Interviewer: The target is the type VI secretion system secreted protein Hcp, from an unclassified Variovorax.

Its sequence is: MAASDFYVKPKGVEGESGKENHEKEIEITSWTWAVSNHSSAQSGGGSGSGKAEPADLTFTAHYGKQSPNLAQRCASGTHLDELKLTGRKAGGKQEDYIIITLEHVFITSVQVSGIQNGEVSESVSCSYKKIKFEYKVQDSTGKLSAGPEFKWDTEKGKAEN

The starting minibinder is: SVREQAKETLEFLRGRAATYKAFLDAYAAKGNLSGGEQQEQASVQENYDRSVAYIEFLERLLAQ

Co-folded model of the target and the binder:
């Protein structure tokens, strides 16, 4: 792969990855996440209240072993205790530089799409009670070391340390 | 149980949907949004719509 490989590991859900250090994870093709401070939309009382709300995390993957389980969770409304998304740079040491951990995860959407003579793919949206982002900084030798992290608890409506 | 977990999911998402709705109401009241604010509004709208659709689904599921 040219730049990075990404994986998702829902606790108790196996994918088909055979990649070293990511066996039985879900190899994903894309993901997106956002958070913004919406205080600029509120005018009462002056300064913003810190009312940011993180968006769902969404990802796409090829349909596979994981897909019926994720669909079942969505259809039944049952949660996953954890979902971890990781990214590693192509080549070299194959260490994770992006680690996103969701806690108390609700699969809010599963969309499956197929085309004739093409791949079957799915798009999955995840809501959660807590999210943590970790980023690891690469030194001049390509080795990763701890970097900044971000935590958010959606039930408290604020960042955690 | 599966039914109890679905009820927990529903209650949680109702809370999140209410938060999204509050943001959408604030954007509507403000008006004259910047390009950045319009992107924020669109993101909140998408998350709100998904949450409402899933909430409605869970409500039907639990009514059975």
């Amino acid at each position: 792969m040219a730049a990075s490989d990404f994986y998702v590991k829902p606790k108790g859900v196996e994918g088909e990855s055979g990649k070293e250090n990511h066996e039985k994870e879900i190899e994903i093709t894309s993901w997106t996440w956002a958070v913004s401070n919406h205080s600029s939309a509120q005018s009462g009382g002056g300064s913003g209240s810190g009312k940011a709300e993180p968006a769902d995390l969404t990802f796409t993957a090829h349909y596979g072993k994981q897909s019926p389980n994720l669909a079942q969770r969505c259809a039944s409304g049952t949660h996953l205790d954890e979902l971890k998304l990781t990214g590693r740079k192509a080549g070299g040491k194959q260490e994770d530089y992006i680690i996103i951990t969701l806690e108390h995860v609700f699969i809010t959407s599963v969309q499956v799409s197929g085309i004739q003579n093409g791949e079957v793919s799915e798009s999955v949206s995840c809501s959660y009670k807590k999210i943590k982002f970790e980023y690891k900084v690469q030194d001049s030798t390509g080795k990763l070391s701890a970097g900044p992290e971000f935590k958010w608890d959606t039930e408290k409506g604020k960042a955690e340390n | 149980s599966v039914r109890e977990q679905a009820k927990e999911t529903l209650e949680f998402l109702r809370g999140r949907a209410a938060t999204y709705k509050a943001f959408l109401d604030a954007y509507a009241a403000k008006g004259n949004l910047s390009g950045g604010e319009q992107q924020e509004q669109a993101s909140v709208q998408e998350n709100y719509d998904r949450s409402v659709a899933y909430i409605e689904f869970l409500e039907r599921l639990l009514a059975q």

Designer: All the structures and binding effects discussed here are predicted, not measured.

Interviewer: What does Q5Y, in the binder's first helix, do?

Designer: Predicted affinity falls sharply. In the starting design, binder Gln5 rests against target Thr78 and hydrogen bonds to both the backbone and the side chain of His79, in the same loop. With tyrosine, the binder cannot be placed reliably, so there are no new contacts to describe. The bulky ring may not fit where the slender amide does. The starting design remains the parent sequence, the one each replacement is made in and compared with.

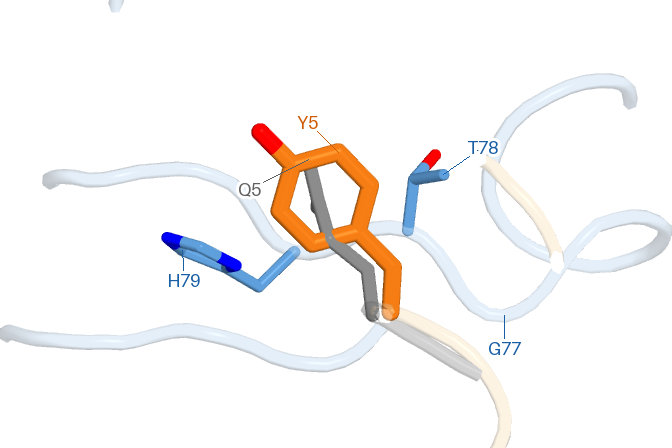
Q5Y is shown with target Gly77, Thr78 and His79, with the old side chain in gray, the new one in orange and the target residues in blue. Here and below, any dashes link polar atoms that lie close in one sampled model; some don't hold up in repeat predictions, and the text doesn't count them.

Interviewer: How does L13I, further along that helix, fare?

Designer: The modelled interaction gets stronger, and this design becomes the parent sequence. The contacts don't explain why. Binder Leu13 sits against target Thr108, whereas isoleucine, which branches closer to the backbone, only grazes Thr108 and Ser127. Elsewhere, binder Tyr27 and Lys30 even lose their hydrogen bonds to target His38 and Ser40, respectively.

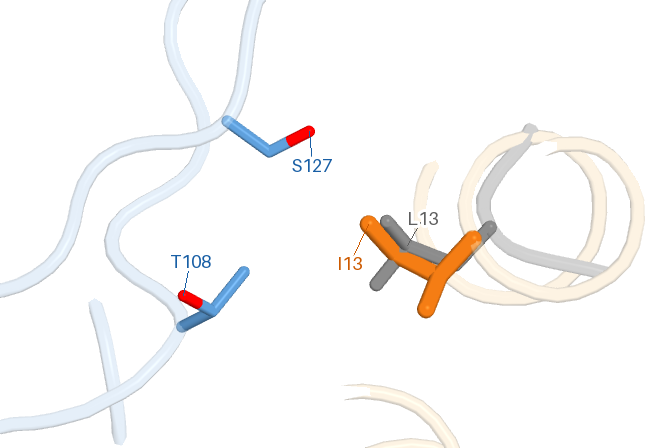
L13I is shown beside target Thr108 and Ser127.

Interviewer: What about E40A, in the second helix?

Designer: Predicted affinity is about the same, so the replacement is not kept. Binder Glu40 only brushes target Ser36 and Asn37, and alanine still brushes Ser36, which suggests that the long acidic side chain adds little. A salt bridge between binder Glu8 and target Lys129 also disappears, with no evident net cost.

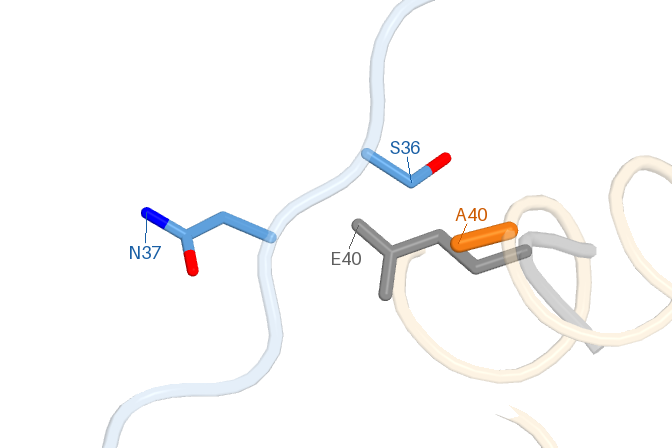
E40A appears with target Ser36 and Asn37.

Interviewer: And A26Q, back in the first helix?

Designer: The modelled interaction holds steady, and the parent sequence keeps Ala26. That alanine lies just within reach of target Ser43, while the longer glutamine skims target His38, Ala41 and Gln42. Binder Tyr27 and Arg50 gain hydrogen bonds, and binder Phe23 loses its packing against target Ser36. Position 26 seems peripheral, since neither side chain settles firmly on the surface.

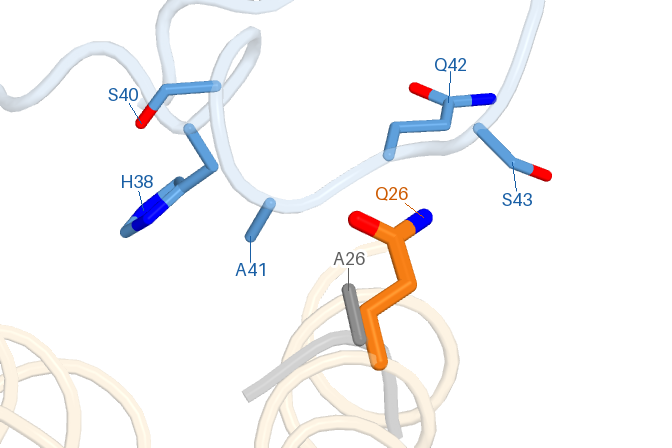
A26Q is drawn with target His38 and the stretch from Ser40 to Ser43.

Interviewer: What happens with Q5L?

Designer: The modelled interaction gets much weaker, so Gln5 stays. Leucine still lies against target Thr78, but its hydrocarbon side chain cannot reproduce glutamine's hydrogen bonds to target His79. Binder Val2 also loses contact with Thr78. Filling the space beside this loop is apparently not enough without the polar pairing.

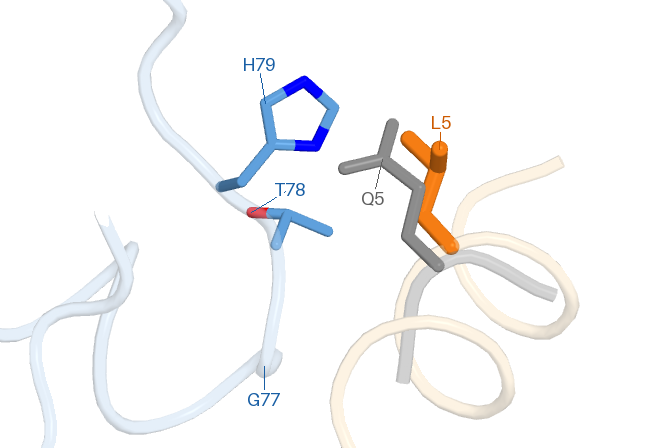
Q5L is shown next to target Gly77, Thr78 and His79.

Interviewer: How does Q5H compare with the parent sequence?

Designer: Predicted affinity falls, and the design is set aside. Histidine keeps the contact with target Thr78, but the hydrogen bonds to target His79 are missing, as is the packing of binder Val2. Although histidine is polar, its rigid ring probably cannot put a bonding atom where glutamine's flexible chain does.

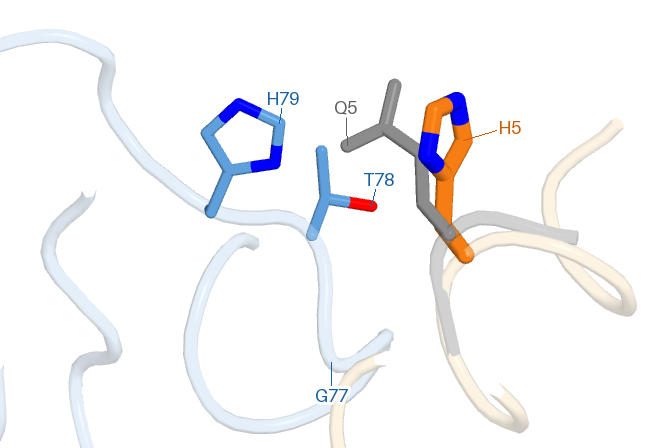
Q5H appears alongside target Gly77, Thr78 and His79.

Interviewer: What does F12L do?

Designer: It weakens the modelled interaction, so Phe12 is retained. This aromatic ring on the binder's first helix lies across target Phe106, Tyr128 and Lys129, all strand residues. Leucine reaches target Phe106, Lys129 and Glu155 but loses Tyr128. Extra packing by binder Gln5 and Ile13 does not make up the difference. A broad, flat ring likely covers this patch better than a smaller branched chain.

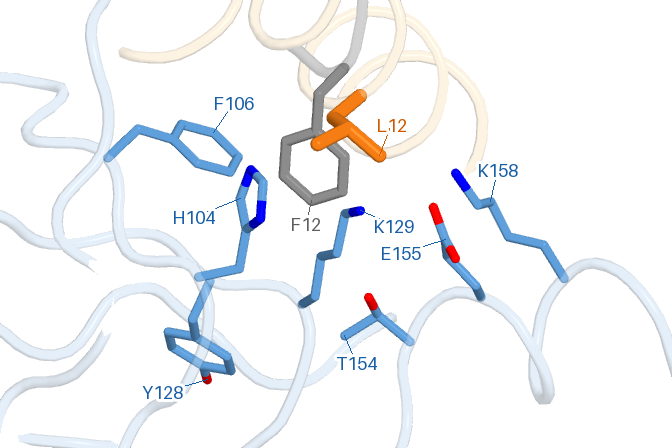
F12L is shown among target residues including Phe106, Tyr128, Lys129 and Glu155.

Interviewer: And the design with Q5E?

Designer: There is little change in predicted affinity, and the parent sequence stands. Like glutamine, glutamate contacts target Thr78 and hydrogen bonds to the backbone and side chain of target His79. Both offer an oxygen acceptor at the same reach, which may be what this loop needs. The binder's Glu8 salt bridge and Val2 packing are lost here, so the Val2 loss alone is unlikely to explain the leucine and histidine results.

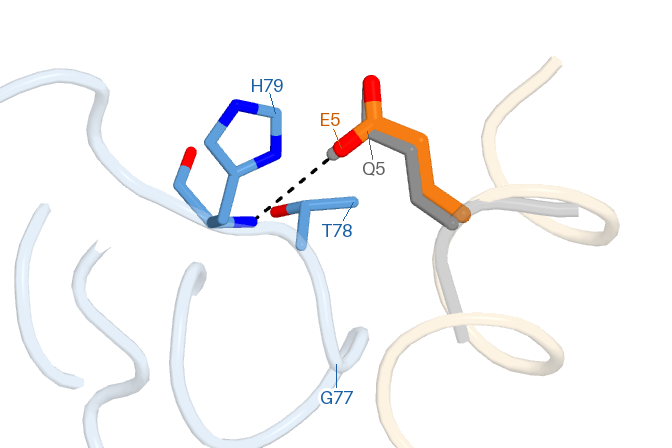
Q5E is drawn beside target Gly77, Thr78 and His79.

Interviewer: What comes of F57H, toward the end of the second helix?

Designer: Predicted affinity rises, and F57H joins L13I in the parent sequence. Binder Phe57 leans on Ala75, in a target helix. Histidine preserves that contact and adds a hydrogen bond to the Ala75 backbone. The gain plausibly comes from a ring that can both pack and engage a polar backbone group, which phenylalanine cannot pair with in this way.

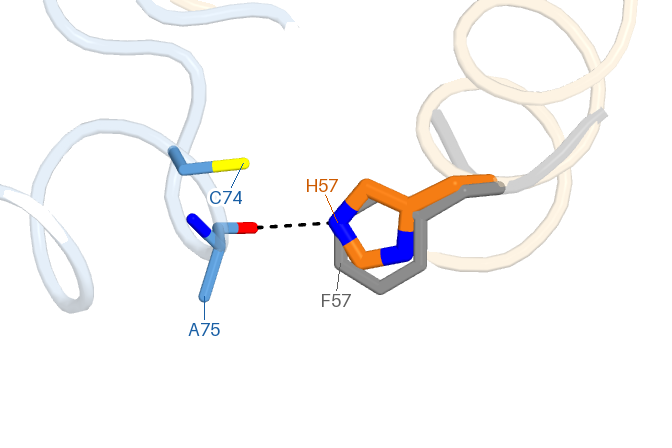
F57H is shown with target Cys74 and Ala75.

Interviewer: What about the neighbouring replacement, E56R?

Designer: The modelled interaction is essentially unchanged, and Glu56 stays. Neither glutamate nor arginine makes a lasting contact with the target from this position, which probably explains why reversing the charge matters so little. Binder Arg16 loses a contact with target Thr154 without apparent consequence.

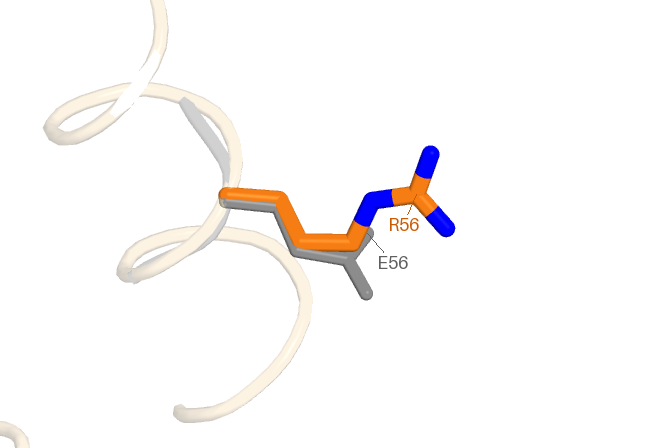
E56R is shown with no target residue near enough to be drawn.

Interviewer: How does E40D turn out?

Designer: Predicted affinity stays roughly level, so it is not carried forward. Where binder Glu40 only grazes target Ser36 and Asn37, the shorter aspartate hydrogen bonds to target Ser36 and His38 and nestles against the latter. Polar groups must give up water to bond with each other, which may be why the added contacts bring no clear benefit.

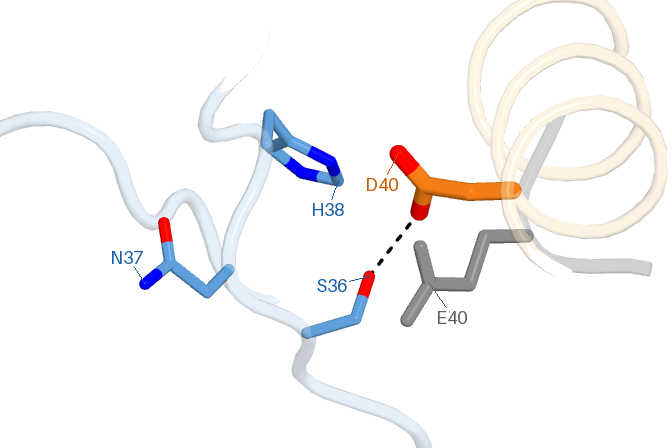
E40D appears with target Ser36, Asn37 and His38.

Interviewer: What is the effect of L58Y?

Designer: The modelled interaction becomes far weaker, and the parent sequence keeps Leu58. This second-helix leucine makes only glancing contact with target Gly77. The tyrosine design has no dependable bound arrangement, so the cause is uncertain. A larger ring might crowd the target loop or disturb how the binder's own helices fit together.

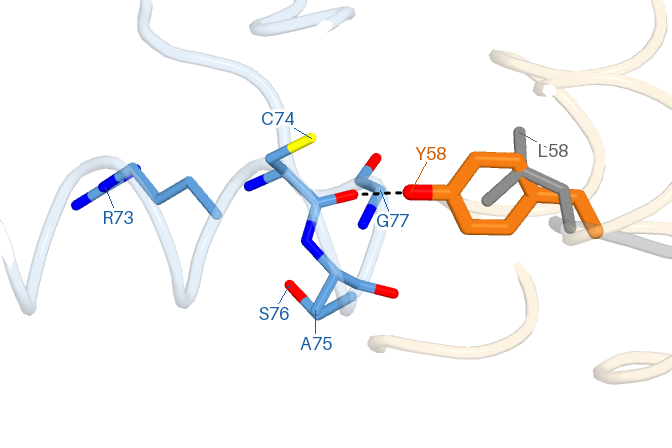
L58Y is drawn with the target stretch from Arg73 to Gly77.

Interviewer: And F23L, in the first helix?

Designer: Predicted affinity hardly moves, so Phe23 remains. The phenylalanine covers target Ser36, Asn37 and His38, while leucine meets target His38, Gln42 and Glu53. Nearby, binder Ala26 gains packing with target Ala41 and binder Tyr27 a hydrogen bond to His38, but binder Tyr20 loses contact with Glu53. This region seems able to trade one set of contacts for another.

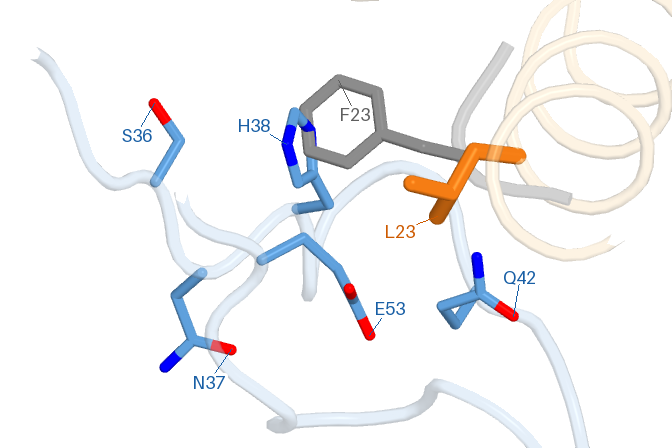
F23L is shown among target Ser36, Asn37, His38, Gln42 and Glu53.

Interviewer: What does Y20R, one helical turn away, do?

Designer: The modelled interaction gets stronger, and the parent sequence now carries L13I+Y20R+F57H. Binder Tyr20 simply rests against target Glu53. Arginine keeps that contact, forms salt bridges with target Glu53 and Asp56, and hydrogen bonds to the backbone of target Pro54. Binder Val44 also comes to lie against Glu53. A long, positively charged hydrogen bond donor appears well matched to this acidic stretch.

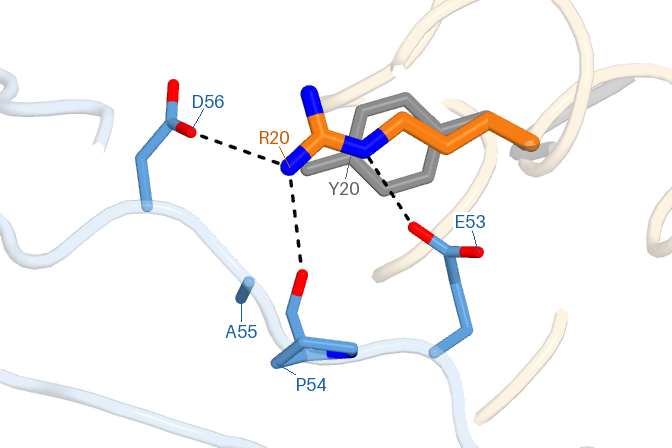
Y20R appears beside target Glu53, Pro54, Ala55 and Asp56.

Interviewer: How does the design with R50L fare?

Designer: Its predicted affinity falls, so Arg50 is kept. From the binder's second helix, this arginine forms a salt bridge with target Asp56, hydrogen bonds to target Ser125, and lies along the target's Thr108, Ser109 and Ser125. Leucine retains only the packing with Thr108 and Ser109. That points to arginine's reach and charged tip as the features that are missed.

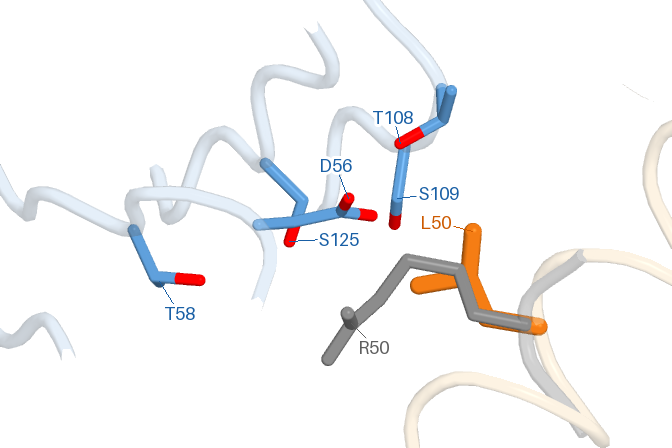
R50L is shown with target Asp56, Thr58, Thr108, Ser109 and Ser125.

Interviewer: What does E40A do in the current parent sequence?

Designer: Once again the modelled interaction is about as strong as without it, and Glu40 stays. Here the glutamate sits against target Ser36, and alanine reduces that to a light touch. Together with the aspartate result, this suggests that binder position 40 contributes little despite being at the interface.

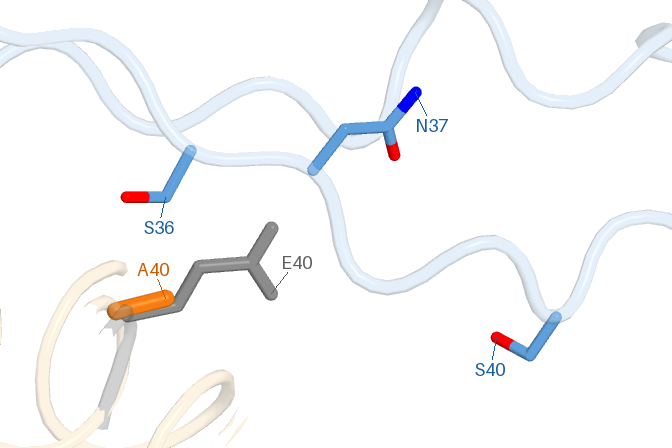
E40A is drawn with target Ser36, Asn37 and Ser40.

Interviewer: And N47K, also in the second helix?

Designer: Predicted affinity falls steeply, and the replacement is dropped. Binder Asn47 fits against target Ala55 and hydrogen bonds to the backbone of target Asp56. Lysine loses that bond and scarcely reaches Ala55. Binder Thr19 and Arg20 also lose hydrogen bonds, to target Glu53 and Pro54 respectively, and new ones from binder Glu8 and Arg16 do not compensate. Despite the acidic surroundings, a short amide that fits the backbone seems to matter more here than added positive charge.

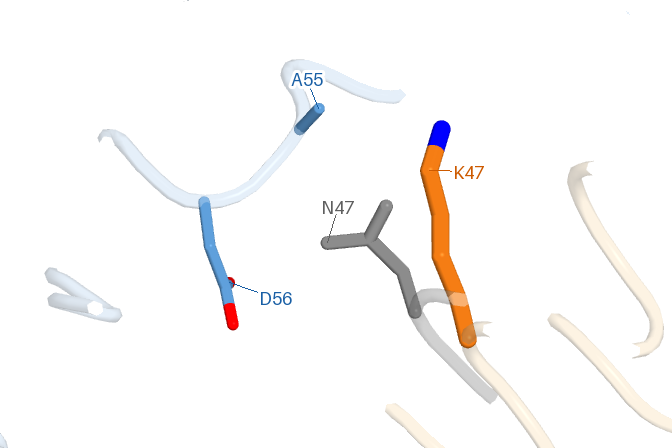
N47K is shown next to target Ala55 and Asp56.

Interviewer: Which design comes out best overall?

Designer: The one carrying L13I+Y20R+F57H. Its modelled interaction is far stronger than that of the starting design, and its interface is predicted with confidence.

Its sequence is: SVREQAKETLEFIRGRAATRKAFLDAYAAKGNLSGGEQQEQASVQENYDRSVAYIEHLERLLAQ

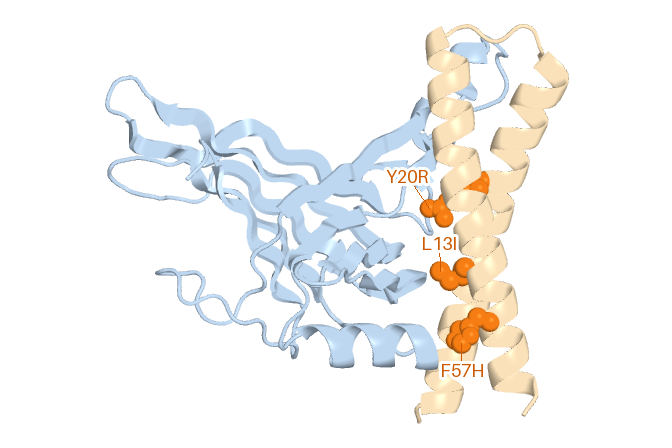
The whole final complex is shown with the target in pale blue, the binder in pale orange and the side chains that differ from the start as orange spheres.

Interviewer: So what does this target want from a binder?

Designer: The predictions favor well-placed polar groups alongside aromatic packing. On the binder's first helix, that means glutamine or glutamate at position 5 to bond with target His79, phenylalanine at 12 to cover the patch around target Phe106, and arginine at 20 to pair with target Glu53 and Asp56. Isoleucine is preferred to leucine at 13, for unclear reasons.

On the second helix, they favor asparagine at 47 for the backbone of target Asp56, arginine at 50 for its side chain, and histidine at 57 for the backbone of target Ala75. Binder Thr9, Arg16 and Tyr54 also hydrogen bond to the target backbone, though no replacement tests their importance.

Binder positions 23, 26, 40 and 56 tolerate the replacements tried without a clear gain. The predictions argue against side chains at 5 that give up the His79 hydrogen bonds, leucine at 12 or 50, lysine at 47, and tyrosine at 58, where even a residue that hardly meets the target is sensitive to replacement.